Designing a minibinder against a Streptomyces recombinase

The target is a Streptomyces resolvase/invertase-type recombinase catalytic domain-containing protein.

Target sequence: MFGYMRLAASDDPDENETIQRELATYATREGFELERLFIERLDARDESAFFALVDALKTADVKNVIVPSLWHFARLPGLQAAMRDHIERELGARLWVIQSTVAQLKGAVS

Starting binder: MSEESDKEVEILIEFLKKLLKLGDFSEEEREEIKEDIKFIKKSPKEFRKVLKRAVKRLKKEEKQ

Folding the sequences together gives this model.
Amino acid sequence: MFGYMRLAASDDPDENETIQRELATYATREGFELERLFIERLDARDESAFFALVDALKTADVKNVIVPSLWHFARLPGLQAAMRDHIERELGARLWVIQSTVAQLKGAVS
Amino acid sequence: MSEESDKEVEILIEFLKKLLKLGDFSEEEREEIKEDIKFIKKSPKEFRKVLKRAVKRLKKEEKQ
């Protein structure tokens, strides 16, 4: 199982550690091992971690992806849906969403 | 980087900037939308297929 999360520039480091721990705990509880965690750092000059995840899913025997919430893909609904569709429909991977307590504090509206 | 393929991305970015200018967003909501703009600008050419689907969905939602 691979993980994906986004780091905002204003995020508290303790919150990021908590999210990472929650991802690993959820994966273990569901019978998976969190083999890689792809972390998007939008302020870095590195290539997109999302597209590194996409490349890894194409070449590995991994068909499961976990995120803290769909908000880690994007805040904009159209972009979020397009990113989810790419994983689920084009790559054929299963998406797991755990509703992290930290990720819920900013956007409690569904 | 193809300039013709980038027009759809640029239209999306201009739409989002207009939303930021016109909308009653909190400071946090404004920063979240700015982060999505950064992600879109950072995206490779292969991401355009994904963005084309997002644009198509937005056009359907605005059709009345």

All structures and outcomes here come from computational predictions of the interface, not from measurements.

Round 1 applies L16N+D36N to the starting binder, the first template. L16 rests against target L76, while D36 forms a salt bridge with target R6, touches A74 through L76, and hydrogen-bonds to the backbone of R75 and L76. The variant ranks lower and cannot be placed reliably. Losing a charged anchor or a hydrophobic contact could each explain this.

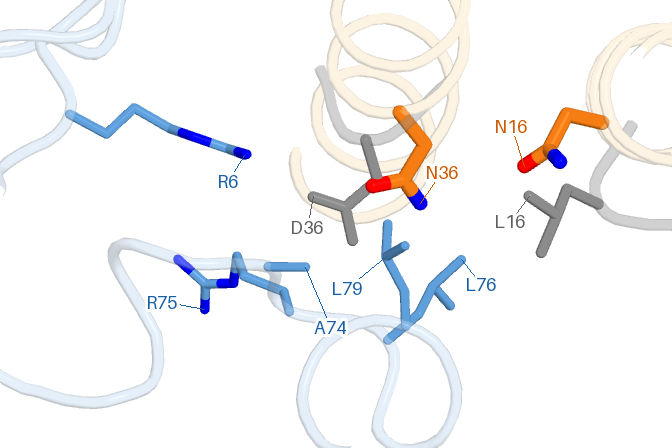
D36N and L16N near target R6, A74, R75, L76 and L79, with old side chains gray, new ones orange and target residues blue. The close-ups each come from a single predicted structure, whose polar contacts are dashed; a bond that most other predictions lack is treated as absent in the text.

Round 2 tries E28L, at a second-helix position with no lasting target contact. The ranking is essentially unchanged. Leucine finds no partner either, and the template stays.

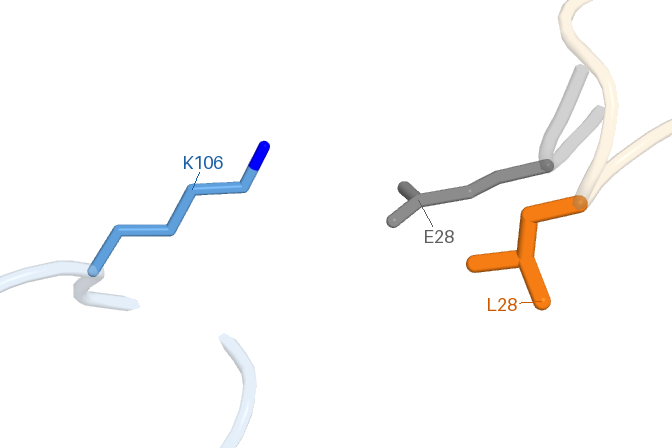
E28L with target K106.

Round 3 combines L16M+K38H+P44L. The old residues meet target L76, D43 (through a salt bridge) and F51, respectively. The set is expected to hurt. Its binding pose is uncertain, and with three contacts disturbed at once, no single cause emerges.

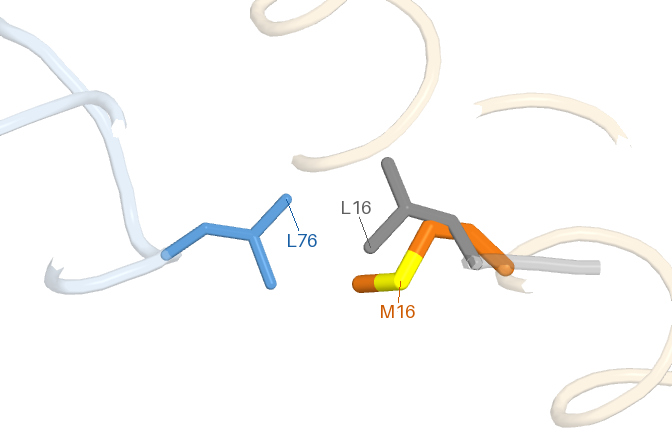
L16M with target L76, the variant overlaid on the earlier pose.

In round 4, I40D replaces a second-helix residue lying against target L79. The design ranks lower, with no dependable pose. A carboxylate is probably a poor neighbor for this hydrophobic surface.

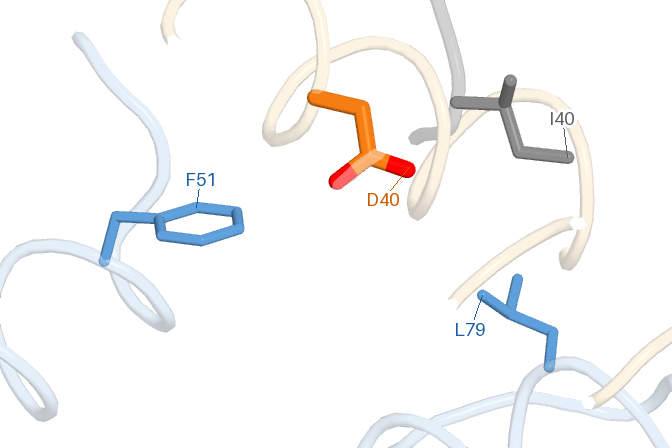
I40D with target F51 and L79, the variant overlaid on the earlier pose.

Round 5 makes F47M+V55L. F47, in the loop before the binder's third helix, touches target F51, L79 and M83; V55 has no regular partner. The modelled interaction gets stronger, and this becomes the template. M47 lies against target F50 and F51, L55 remains off the interface, and binder L58 gains target G78. Flexible methionine may let the helix settle better, though either substitution could be responsible.

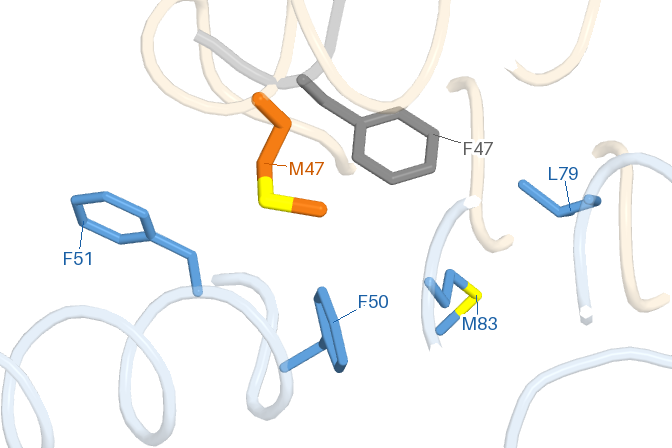
F47M with target F50, F51, L79 and M83.

Round 6 tests E32D+K38E. E32 forms a salt bridge with target R75, and K38 now leans on target L42. The variant ranks about level and is not kept. D32 preserves the bridge, E38 only grazes L42, and binder K42 loses a hydrogen bond to the target D46 backbone. Those contacts seem to matter little here.

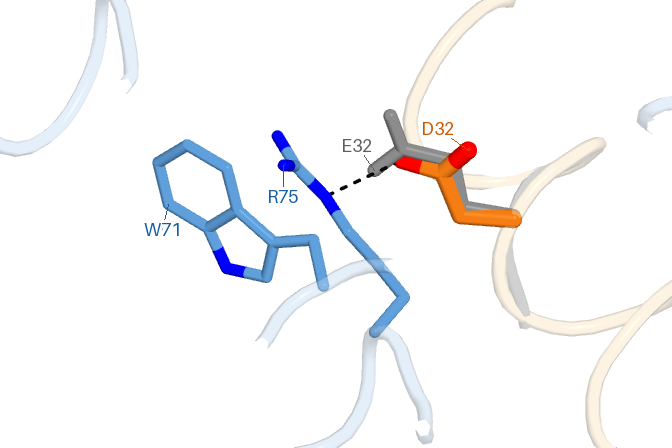
E32D with target W71 and R75.

Round 7 introduces S43Q, at a loop serine with no consistent target contact. This is expected to help, and the template takes it up. Glutamine's extra reach allows a hydrogen bond to target S48, a likely source of the gain. Binder M47 also picks up target V54, and binder K42 trades its backbone hydrogen bond with target D46 for a salt bridge.

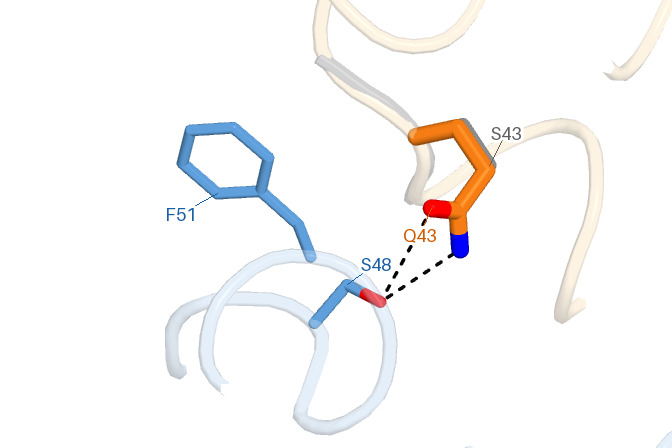
S43Q with target S48 and F51.

Round 8 brings E4N+E32D+R53E. E4 sits away from the target, E32 pairs with target R75, and third-helix R53 pairs with target E90. The design ranks higher, so all three carry forward. N4 stays clear, D32 keeps its bridge, and E53 gives up E90 to rest against target A82. Since E32D was part of a neutral pair earlier, the other two are likelier contributors, but the contacts offer no clear explanation.

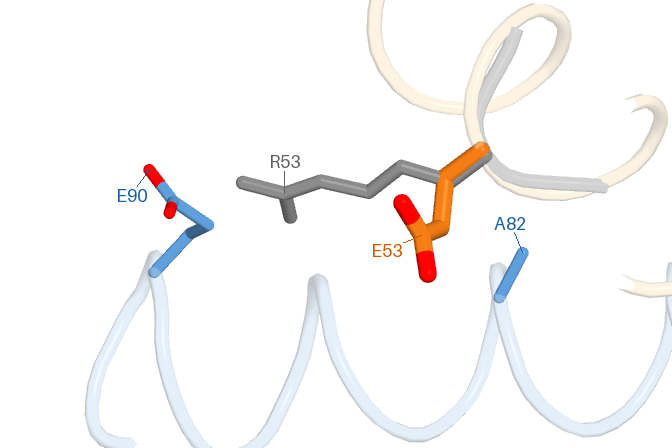
R53E with target A82 and E90.

In round 9, V50Y replaces a third-helix valine nestled among target A82, M83 and H86. The modelled interaction gets much weaker. Tyrosine keeps only H86, and binder R57 loses target A82. The ring is probably too large to let the two helices sit close.

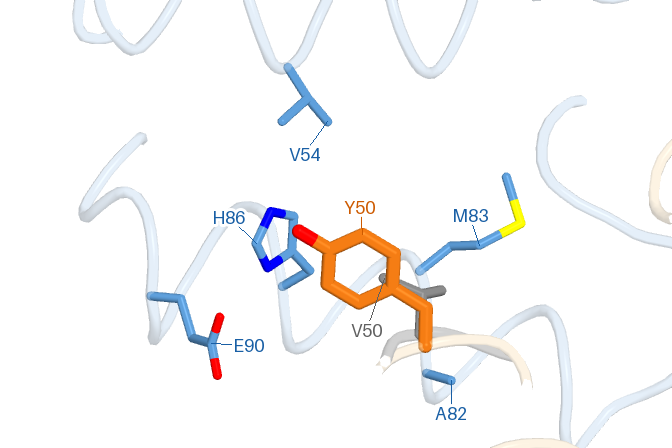
V50Y with target V54, A82, M83, H86 and E90.

Round 10 makes D32N, removing the charge that pairs with target R75. The ranking hardly moves, and the template retains D32. Asparagine still touches R75 without a salt bridge, suggesting this charge is dispensable.

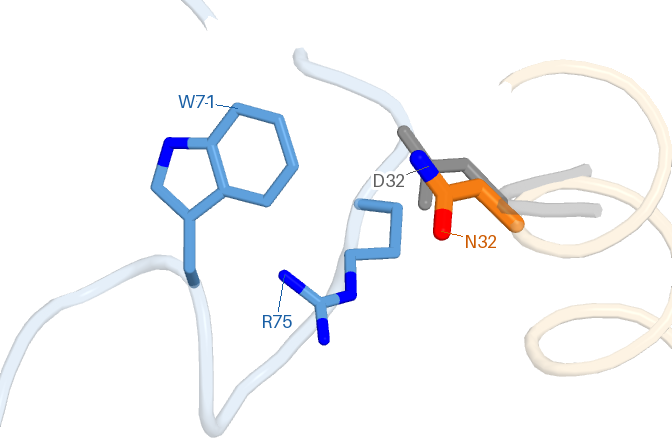
D32N with target W71 and R75.

Round 11 tries A54I, where the third-helix alanine faces target L79. The substitution is expected to hurt. Isoleucine adds target A82, but binder I40 loses L79, and binder V50 loses A82 and M83. The branched side chain seems to wedge its neighbors away.

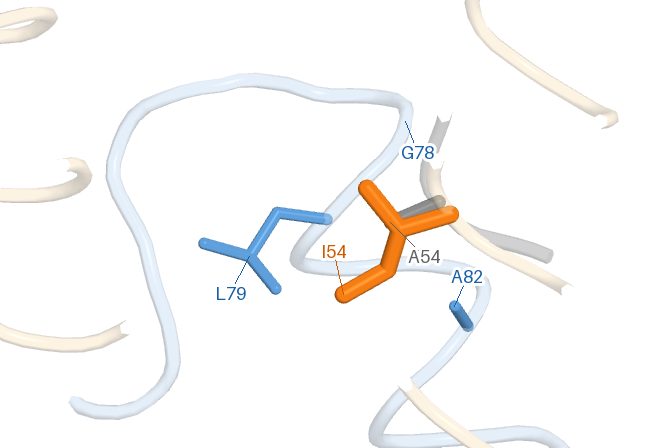
A54I with target G78, L79 and A82.

Round 12 joins S5M+L51F+L58I. S5 has no target partner, L51 just brushes target L79, and L58 covers target L76 and G78. This variant ranks lower. M5 contacts nothing on the target, F51 in the binder presses on L79, and I58 keeps only G78. Crowding at L79 or the lost L76 contact could be the cost.

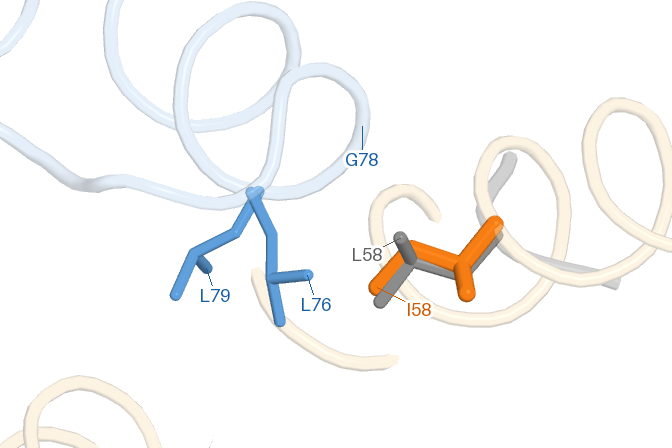
L58I with target L76, G78 and L79.

Round 13 applies L22T+G23M+E28K, spanning the turn between the first two helices, where none of the three has a persistent target contact. The modelled interaction gets stronger, making this the new template. The new residues also stay off the interface, and binder F39 loses target L42. The contacts do not explain the gain; an effect on the binder's shape or overall charge is possible.

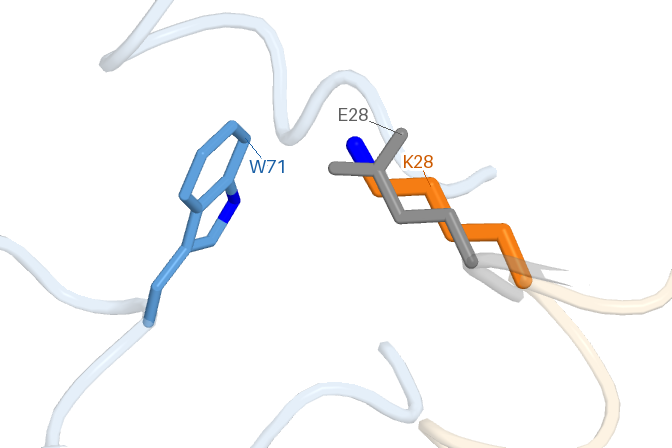
E28K with target W71.

In round 14, K49P replaces a third-helix lysine that forms a salt bridge with target E90. The design ranks lower. Proline makes no target contact, although binder F39 regains target L42. Both the missing bridge and proline's tendency to disrupt helices are plausible causes.

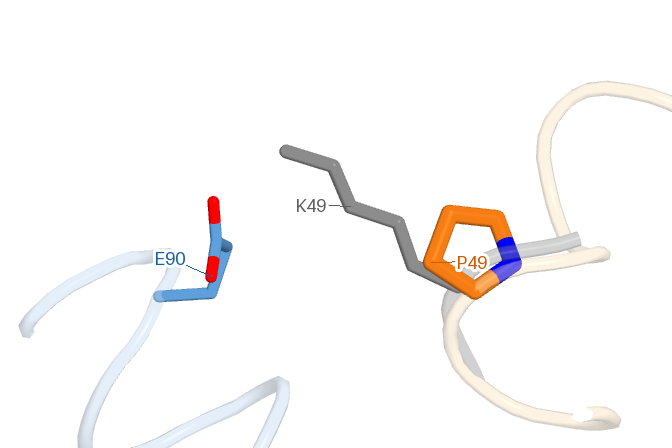
K49P with target E90.

Round 15 tests I33M+F39M in the second helix. I33 touches target L76, and F39 spans target E40, F50, L79 and M83. The pair is expected to hurt. M33 keeps L76, while M39 holds E40 and F50 and adds L42 but loses L79 and M83. Binder D32 also loses its bridge to target R75. Methionine may fill this broad site less well than a ring.

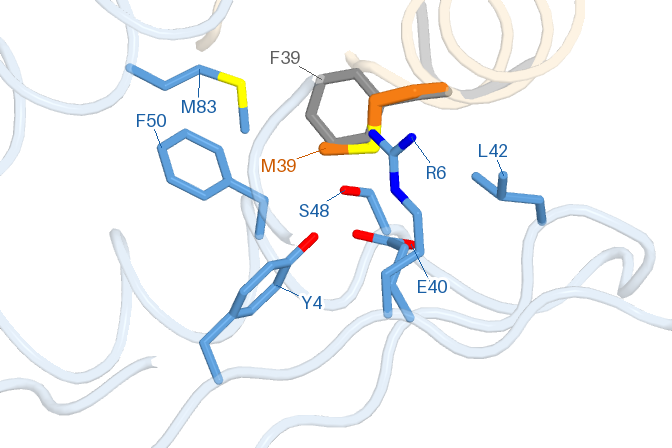
F39M with target Y4, R6, E40, L42, S48, F50 and M83.

Round 16 combines I33S+E53A+A54H. I33 contacts target L76, E53 touches target A82 near the like-charged D85, and A54 faces target L79. The variant ranks far lower. S33 scarcely reaches L76, and A53 loses contact. H54 leaves L79 for A82, D85 and H86, hydrogen-bonding to the last two. Binder L51 takes over target A82 and M83 from V50, and binder K49 loses target E90. The third helix appears displaced, consistent with too much bulk at 54, and the new hydrogen bonds do not compensate.

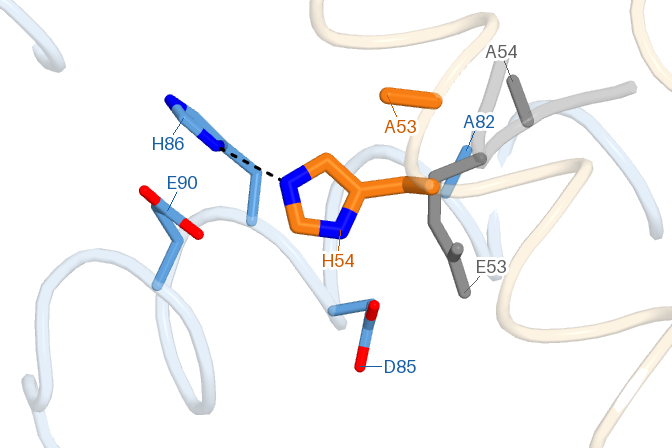
A54H and E53A with target A82, D85, H86 and E90, the old binder overlaid on the new pose.

Round 17 restores three starting residues with M23G+M47F+E53R. M23 is off the interface, M47 touches target F50, F51 and V54, and E53 rests on target A82. The modelled interaction weakens sharply. G23 has no partner, F47 keeps the same three, and R53 recovers the bridge to target E90, while binder F39 and K42 gain target L42. These contacts do not account for the drop, which supports the earlier substitutions only as a group.

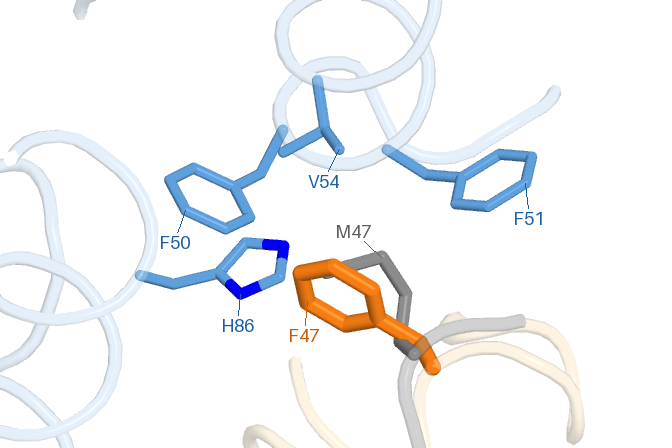
M47F with target F50, F51, V54 and H86.

Round 18 makes I40Y+R57Q. I40 touches target L79, while third-helix R57 stretches across target G78, A81 and A82 and forms a salt bridge with D85. The pair is expected to hurt considerably. Y40 still meets L79, but Q57 retains only G78, which binder L58 loses. Arginine's missing reach and charge are a likely cause, though tyrosine's bulk may contribute.

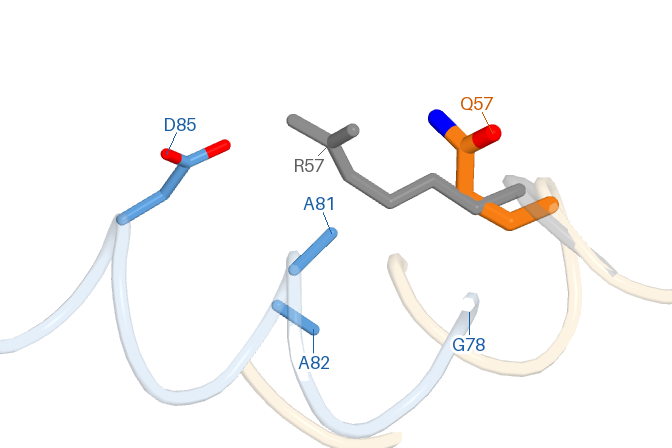
R57Q with target G78, A81, A82 and D85.

Round 19 tries E3P+L51F, neither position having a stable target contact in this template. The result ranks lower. P3 stays clear, and binder F51 again reaches target L79, while binder F39 loses L79 and gains target R6 and L42. Both variants containing L51F fare worse, suggesting the ring competes for space, although it is never tested alone.

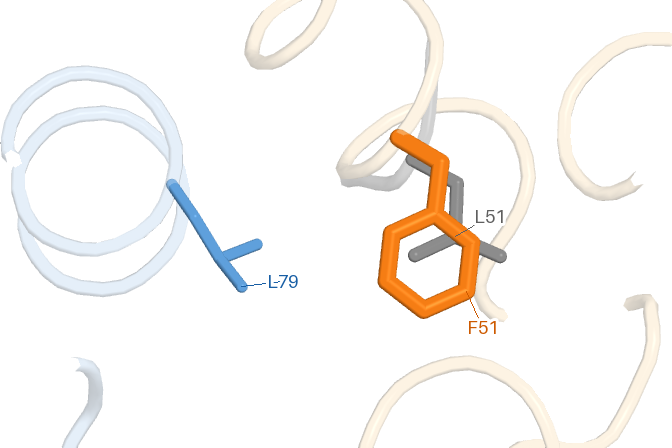
L51F with target L79.

The best design is the round 13 template, carrying E4N+L22T+G23M+E28K+E32D+S43Q+F47M+R53E+V55L. It ranks far higher than the start, and its interface is predicted with confidence.

Final binder: MSENSDKEVEILIEFLKKLLKTMDFSEKEREDIKEDIKFIKKQPKEMRKVLKEALKRLKKEEKQ

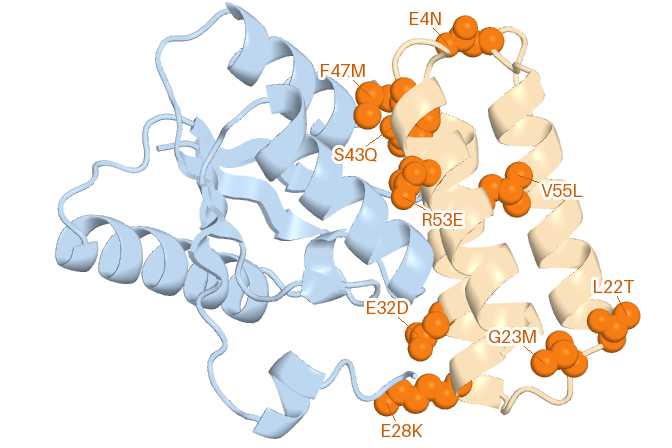
The final complex, with the target pale blue, the binder pale orange and side chains that differ from the start as orange spheres.

The predictions favor a close hydrophobic fit over the target's F50, F51, L76, L79, A82 and M83. On the binder, that means aromatic F39, aliphatic I40, compact V50 and small A54, with L16 and I33 covering target L76 and flexible M47 beside target F50 and F51. Around this core, the favored design has D36 against target R6 and the R75 and L76 backbone, Q43 reaching target S48, K42 pairing with target E40 and D46, K49 with target E90, and R57 with target D85. Position 32 tolerates a neutral amide. Support is most direct for positions 40, 43, 49, 50 and 54, where single substitutions shift the ranking.

The predictions argue against an acid at 40, proline at 49, and extra bulk at 50, 54 and probably 51. On this target, a new contact tends to be a poor trade when it pushes neighboring side chains off the surface around L79, A82 and M83.